Tuning an antibody against TonB

A tryptophan sits on one of the target's helices, its broad ring flanked by leucines and an arginine. The target is the energy transducer TonB from Hymenobacter, possibly just one domain of it, and the binder is an antibody Fv. Structures are modeled, so every verdict on binding is a prediction, not a measurement.

Target sequence: MRPHFTGGDAALISYMTKNMHYPDGARQLKVTGKVYIRFILSAAGRITDASVVRGPGGGLNEEALRLVWLMPPWQPGYQRGQAVRVVCTMPIEFQL

Starting antibody: VH: EVQLVESGGGLVQPGGSLRLSCAASGFTFSDKEMSWVRQAPGKGLEWVSVIDLDGNTYYADSVKGRFTISRHNSKNTLYLQMNSLRAEDTAVYYCARGLIFFDVWGQGTTVTVSS VL: DIVMTQSPSFLSASVGDRVTITCRASQGIGNIAAWYQQKPGKAPKLLIYANDRLQSGVPSRFSGSGSGTEFTLTISSLQPEDFATYYCQQYDTNYGTTFGQGTKLEIK

Folding the sequences together gives this model.
Amino acid sequence: MRPHFTGGDAALISYMTKNMHYPDGARQLKVTGKVYIRFILSAAGRITDASVVRGPGGGLNEEALRLVWLMPPWQPGYQRGQAVRVVCTMPIEFQL
Amino acid sequence: EVQLVESGGGLVQPGGSLRLSCAASGFTFSDKEMSWVRQAPGKGLEWVSVIDLDGNTYYADSVKGRFTISRHNSKNTLYLQMNSLRAEDTAVYYCARGLIFFDVWGQGTTVTVSS
Amino acid sequence: DIVMTQSPSFLSASVGDRVTITCRASQGIGNIAAWYQQKPGKAPKLLIYANDRLQSGVPSRFSGSGSGTEFTLTISSLQPEDFATYYCQQYDTNYGTTFGQGTKLEIK
Repeated sequence: MRPHFTGGDAALISYMTKNMHYPDGARQLKVTGKVYIRFILSAAGRITDASVVRGPGGGLNEEALRLVWLMPPWQPGYQRGQAVRVVCTMPIEFQL
Repeated sequence: EVQLVESGGGLVQPGGSLRLSCAASGFTFSDKEMSWVRQAPGKGLEWVSVIDLDGNTYYADSVKGRFTISRHNSKNTLYLQMNSLRAEDTAVYYCARGLIFFDVWGQGTTVTVSS
Repeated sequence: DIVMTQSPSFLSASVGDRVTITCRASQGIGNIAAWYQQKPGKAPKLLIYANDRLQSGVPSRFSGSGSGTEFTLTISSLQPEDFATYYCQQYDTNYGTTFGQGTKLEIK
């Protein structure tokens, strides 16, 4: 069973809306796009590692990384009935 | 065992250059953002530079235009090229793993800029 | 400019004491924080990341709390090996990474 953000996609959207801080420099230069973050969820569903795989830069990569690090615990992944560590990659989209 | 080992520090005159190296082992180097953090004698910590997985580089204002961070993933090595050195660049320079948080640190290499 | 202020700058305490160190940024929105321990002649060691999350291998007597621009490190029962300098670090979307000036914790 794959992990998921607690509360599902609606909760994830709410989290992003409430917590995203569009960087001032990126807003001024109209930098937009998707940042791809690779992260590790522990068996407890906590973020224990996160890195920027790629993104448009201009401060957006760092903001996406901040958002991932601040996430509440996820529902963990399961294998054979046991919670397991899972590597995930997620796009975070920035639009003006 | 995860390790970072810095080298290349030394004594240099103002306006001079040095290149620092950081040898990484015990983890997949290409999967991690890498930073330089420095500490002037008797002072606190100051972030200097970071390179991400995409190869993007970022610098503290105090070093922008003078320092260049780079990495060689197949050699598991991080570099800091320091040009136009000033007395205020005198510090222990740490190689650190991470961008927002620094979960692994090297022992540091000392750079002294003095005439 | 962003200024990071740790309180106190120096602390004298006894083994077994509960110790609290605070860190405050002069500005910034939605800061995310970490705490580091540094012993003389050694590199810093990460204790707490993402405000309140304990780094692997760090004793459970260490804890973090706070949000916004103010964060706290607590040591619930001070041990002999905890005498060190402690640094807070905050990351802000616009101001990047800033470290506090440090808190030196000495044995009474």

H: and L: mark the antibody's heavy and light chains, each numbered sequentially; residues without a prefix belong to the target. The tryptophan, W69, initially meets H:F101, L:I32 and L:Y49. Each round mutates the parent sequence, the best design so far, and is judged against it.

Problem: What does H:D31Q+H:D54L, in CDR-H1 and CDR-H2, do?

Solution: The pair is predicted to improve binding and becomes the parent sequence. Both aspartates only grazed the target. Now H:Q31 rests against R38 and makes a backbone hydrogen bond with S51, while H:L54 lies along R54. Arginine's hydrocarbon stem can suit a leucine, though either mutation could explain the gain.

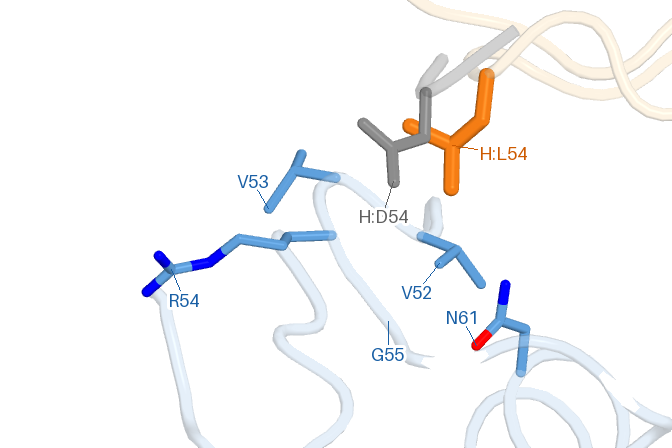
H:D54L near V53, R54 and G55, with the old side chain gray, the new one orange and target residues blue. Here and below, any dashes link polar atoms that lie close in one sampled model; the text goes by what most predictions agree on, which may be fewer bonds.

Problem: How does H:Q31L+H:F101I+L:T93K fare?

Solution: It is predicted to impair binding sharply, with no reliable pose. In the parent, H:Q31 meets R38, H:F101 in CDR-H3 touches W69, and L:T93 in CDR-L3 hydrogen-bonds to E63. Lysine might seem to suit that glutamate, but R66 is also nearby. No single culprit can be identified.

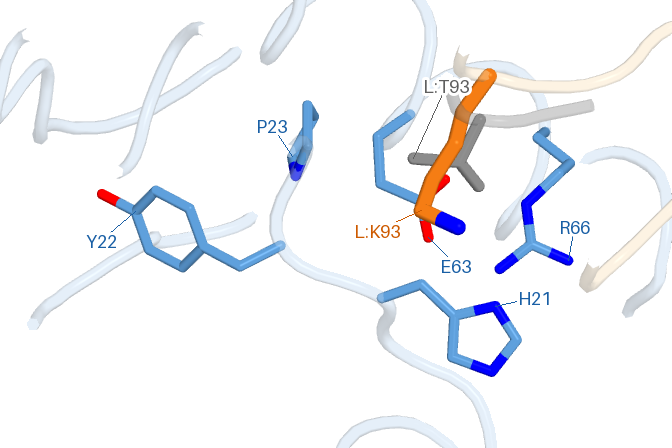
L:T93K with H21, P23, E63 and R66.

Problem: What about H:I100L+L:N31Q+L:Y91L?

Solution: This set is predicted to impair binding severely, and the model cannot place the antibody confidently. L:N31 had no lasting contact and L:Y91 only brushed E62. H:I100, nestled against L65, R66 and W69, had the most to lose, making it a suspect.

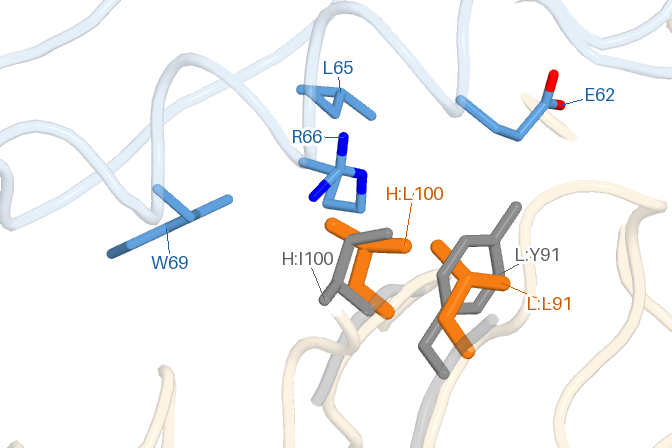
H:I100L+L:Y91L with E62, L65, R66 and W69.

Problem: What happens with L:R53K in CDR-L2?

Solution: This mutation is predicted to improve binding and joins the parent sequence. The arginine hydrogen-bonded to the backbone of L70 and M71 but sat near the like-charged R46. Lysine hardly engages them, while L:Y49 and the L:L54 backbone gain hydrogen bonds to R46. Lysine is still positive, so the benefit may come from giving R46 room.

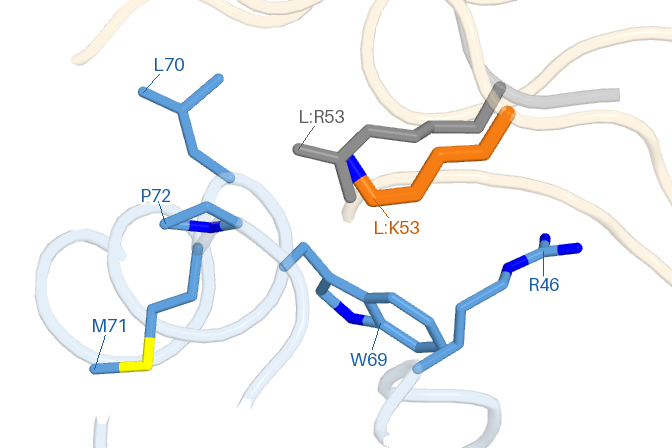
L:R53K among R46, W69, L70 and M71.

Problem: What does L:G30K do in CDR-L1?

Solution: Predicted binding is essentially unchanged, and the parent stays. Glycine's backbone bonded to R66; lysine instead reaches the K18 backbone and lies against N19 and H21. Meanwhile, L:T93 loses its H21 contact and R66 hydrogen bond, so gains and losses plausibly cancel.

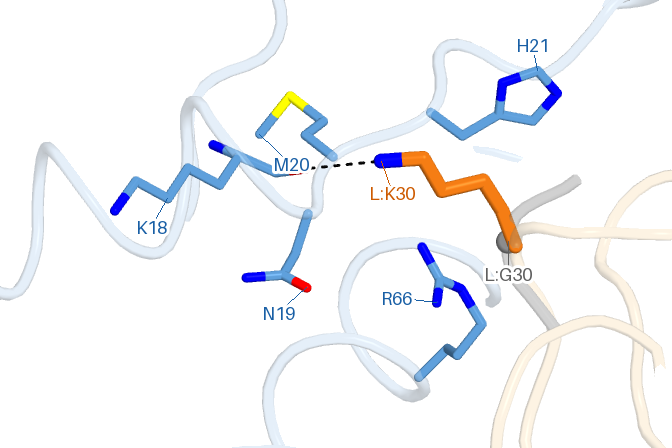
L:G30K with K18, N19, H21 and R66.

Problem: How does H:I100L behave alone?

Solution: It is predicted to impair binding drastically, leaving no dependable pose. Isoleucine fits against L65 and W69. Leucine is equally large and hydrophobic but branches farther from the backbone, so shape probably matters here. This mutation could by itself account for the third round's result.

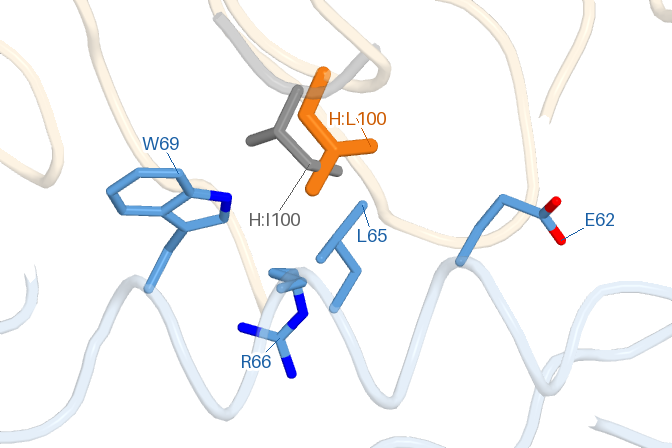
H:I100L overlaid on the parent's pose, beside L65, R66 and W69.

Problem: What follows from H:E33Q+L:I32Q+L:T93H?

Solution: Together they are predicted to impair binding greatly, and the pose becomes uncertain. H:E33 only skimmed the strand around S51, but L:I32 lay against R66, W69 and L70, and L:T93 hydrogen-bonded to E63 and R66. Polar glutamine may suit the greasy patch poorly, and histidine may not reproduce threonine's bonds.

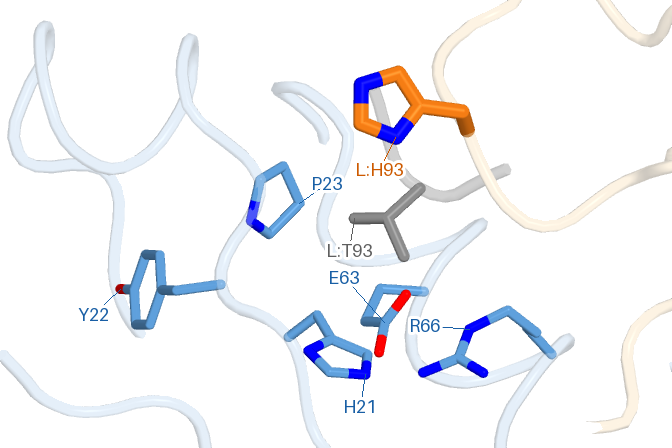
L:T93H overlaid on the parent's pose, near H21, E63 and R66.

Problem: Where does H:L99H+L:I32H+L:Y49P lead?

Solution: The trio is predicted to impair binding heavily, with no trustworthy placement. H:L99 touched E62 and L:I32 touched W69. The framework residue L:Y49 also met W69 and hydrogen-bonded to R46 and the I47 backbone. Proline has neither tyrosine's aromatic face nor its hydroxyl, though the histidines may contribute too.

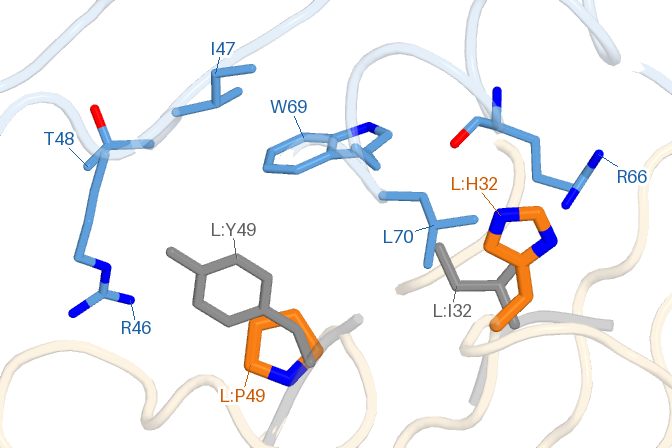
L:I32H+L:Y49P overlaid on the parent's pose, with R46, I47, R66 and W69.

Problem: And L:Y49W by itself?

Solution: It is predicted to impair binding strongly. Tryptophan contacts R46 and W69 but loses tyrosine's hydrogen bonds to R46 and I47. H:I100 also leaves W69, and L:T93 loses its H21 contact and R66 bond. Aromatic character seems insufficient; tyrosine's size and hydroxyl probably count.

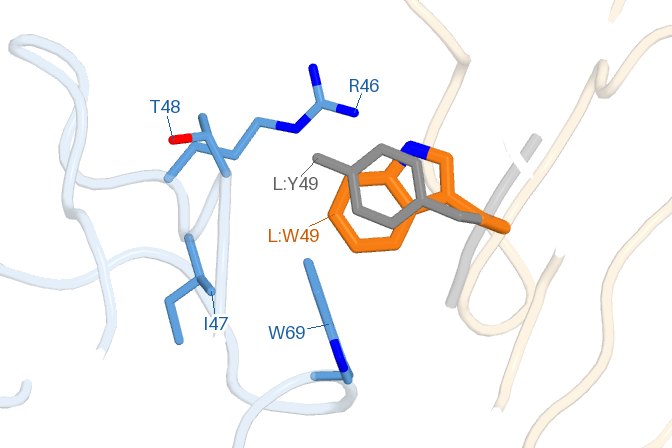
L:Y49W with R46, I47, T48 and W69.

Problem: What is the effect of H:Y58F+L:Y49Q+L:Y91L?

Solution: These mutations are predicted to impair binding badly, and no convincing pose emerges. Phenylalanine lacks the hydroxyl H:Y58 offers E62, glutamine removes L:Y49's ring from W69, and leucine replaces L:Y91's ring beside E62. Their individual costs cannot be separated.

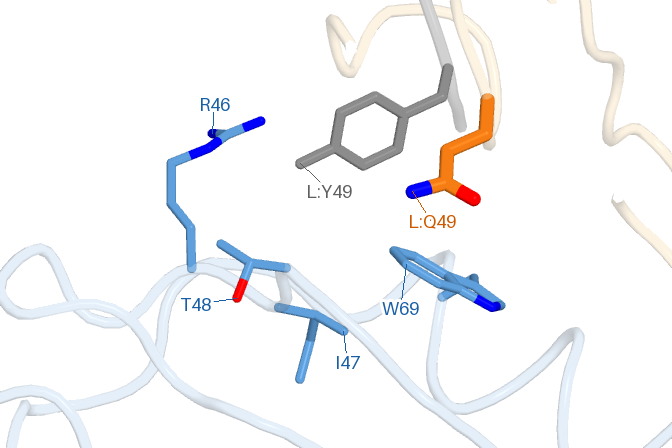
L:Y49Q beside R46, I47 and W69.

Problem: How does H:L99A+L:G30N turn out?

Solution: The combination is predicted to impair binding considerably. Alanine gives up leucine's E62 contact and just brushes L65. Asparagine keeps the backbone bond to R66 and adds contact with H21 and R66, yet H:I100 loses W69 and L:T93 loses H21. Since L:G30 tolerated lysine, shrinking H:L99 is a plausible but unproven cause.

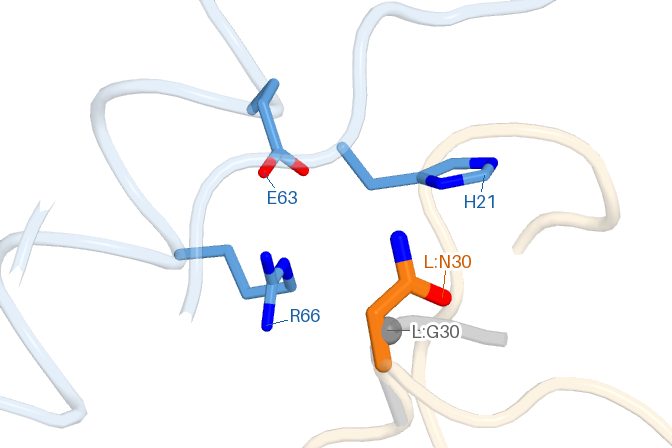
L:G30N with H21, E63 and R66.

Problem: What does H:F101W do?

Solution: This substitution is predicted to impair binding markedly. The new ring still meets W69, but H:I100 no longer does, H:Y58 loses its snug fit against E62, and L:Y49 loses its R46 bond. The larger ring may push its neighbors out of position.

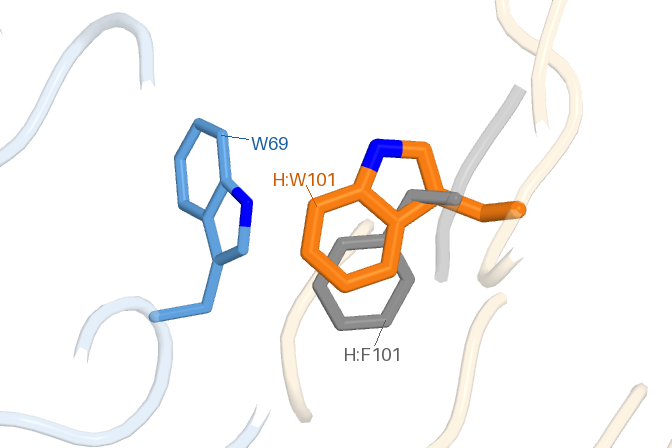
H:F101W next to W69.

Problem: What comes of H:N56A+L:T93G?

Solution: The two are predicted to impair binding substantially. H:N56 only grazed N61, and alanine makes no lasting contact. Glycine forfeits threonine's bonds to E63 and R66 and its fit against H21 and P23, probably the larger cost. H:E33 gains a bond to S51 and H:L99 meets L65, but H:Y58 and H:I100 lose contacts.

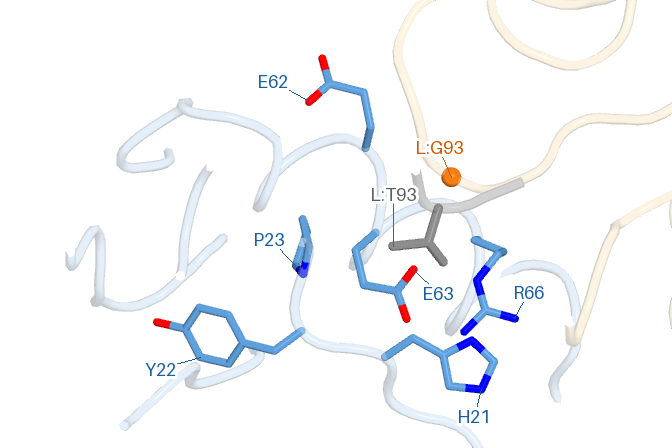
L:T93G with H21, P23, E63 and R66.

Problem: How about H:F101M+L:N94S?

Solution: This pairing is predicted to impair binding steeply, without a settled pose. Flexible methionine replaces the flat ring against W69, while the shorter serine may miss the hydrogen bonds L:N94 made to D24. Either could be responsible.

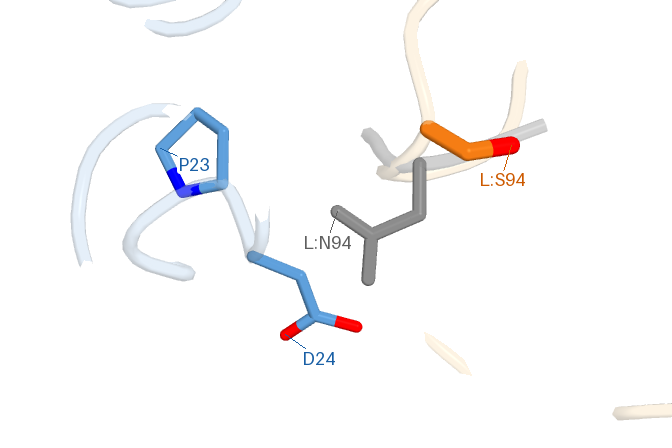
L:N94S overlaid on the parent's pose, beside P23 and D24.

Problem: What happens with H:F101L+L:Y91F?

Solution: The pair is predicted to impair binding severely, again with no credible pose. L:Y91, which leaned on E62, keeps its ring but loses its hydroxyl, while H:F101 loses the ring facing W69. The latter fits a recurring pattern, though it is not isolated here.

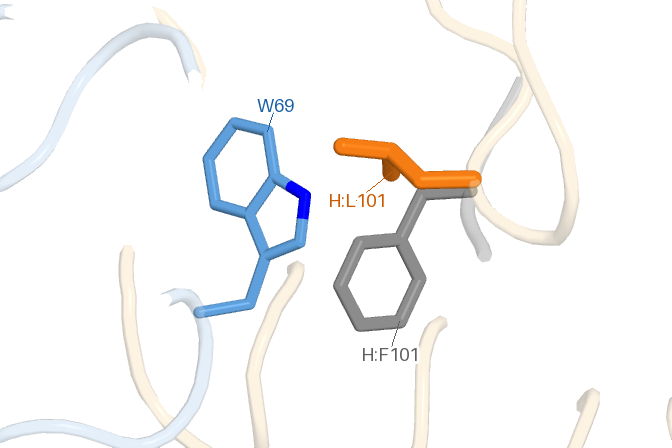
H:F101L overlaid on the parent's pose, next to W69.

Problem: What does L:K53R+L:Y91W+L:N94D do?

Solution: This set is predicted to improve binding and becomes the parent sequence. L:W91 spans E62 and R66, where tyrosine met only E62. The restored arginine rests against R46 despite their like charges and bonds to the I47 and W69 backbone. L:D94 abandons D24, perhaps through charge repulsion.

Elsewhere, H:E33 bonds to S51, L:Y49 meets T48 and L:A50 meets W69. H:Y58 and H:L99 no longer press on E62, and H:D52 escapes its like charge. No mutation earns the credit alone, especially as lysine previously beat arginine at L:53.

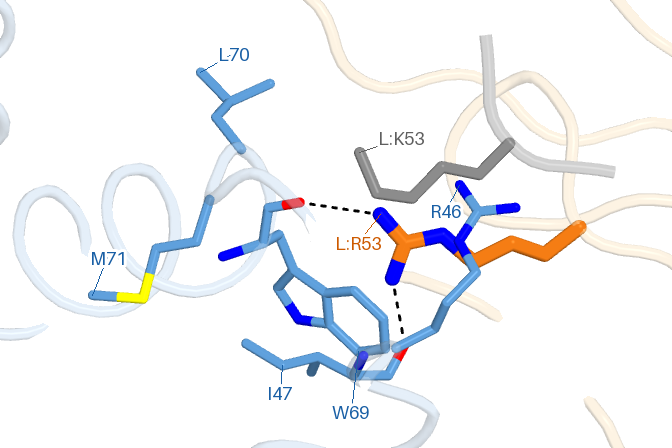
L:K53R with R46, I47, W69, L70 and M71.

This is the best design overall, with a confidently modeled interface and predicted binding far better than the start. Its net mutations are H:D31Q+H:D54L+L:Y91W+L:N94D.

Final antibody: VH: EVQLVESGGGLVQPGGSLRLSCAASGFTFSQKEMSWVRQAPGKGLEWVSVIDLLGNTYYADSVKGRFTISRHNSKNTLYLQMNSLRAEDTAVYYCARGLIFFDVWGQGTTVTVSS VL: DIVMTQSPSFLSASVGDRVTITCRASQGIGNIAAWYQQKPGKAPKLLIYANDRLQSGVPSRFSGSGSGTEFTLTISSLQPEDFATYYCQQWDTDYGTTFGQGTKLEIK

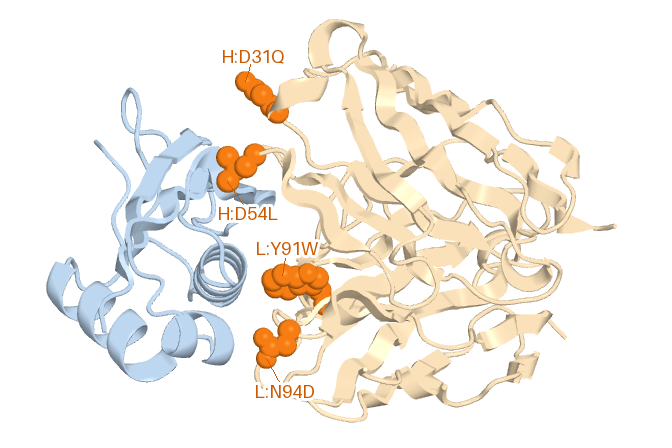
The final complex, with the target pale blue, the antibody pale orange and side chains differing from the start as orange spheres.

The predictions favor a closely fitted hydrophobic surface around W69 and L65. The clearest evidence supports isoleucine at H:100, phenylalanine at H:101 and tyrosine at L:49, where even similar residues bring large predicted losses. L:I32, H:L99, L:T93 and H:Y58 also look worth keeping, although they were only changed in combinations.

Around that core, the favored design sets a broad ring at L:91 against E62 and R66, and uncharged residues at H:31 and H:54 against R38 and R54. Salt bridges join H:K32 to D49 and L:D52 to R46. The preference at L:53 appears to depend on context, and L:N94's bonds to D24 seem dispensable in the final combination. Above all, the predictions argue against enlarging or reshaping the side chains at H:100, H:101 and L:49.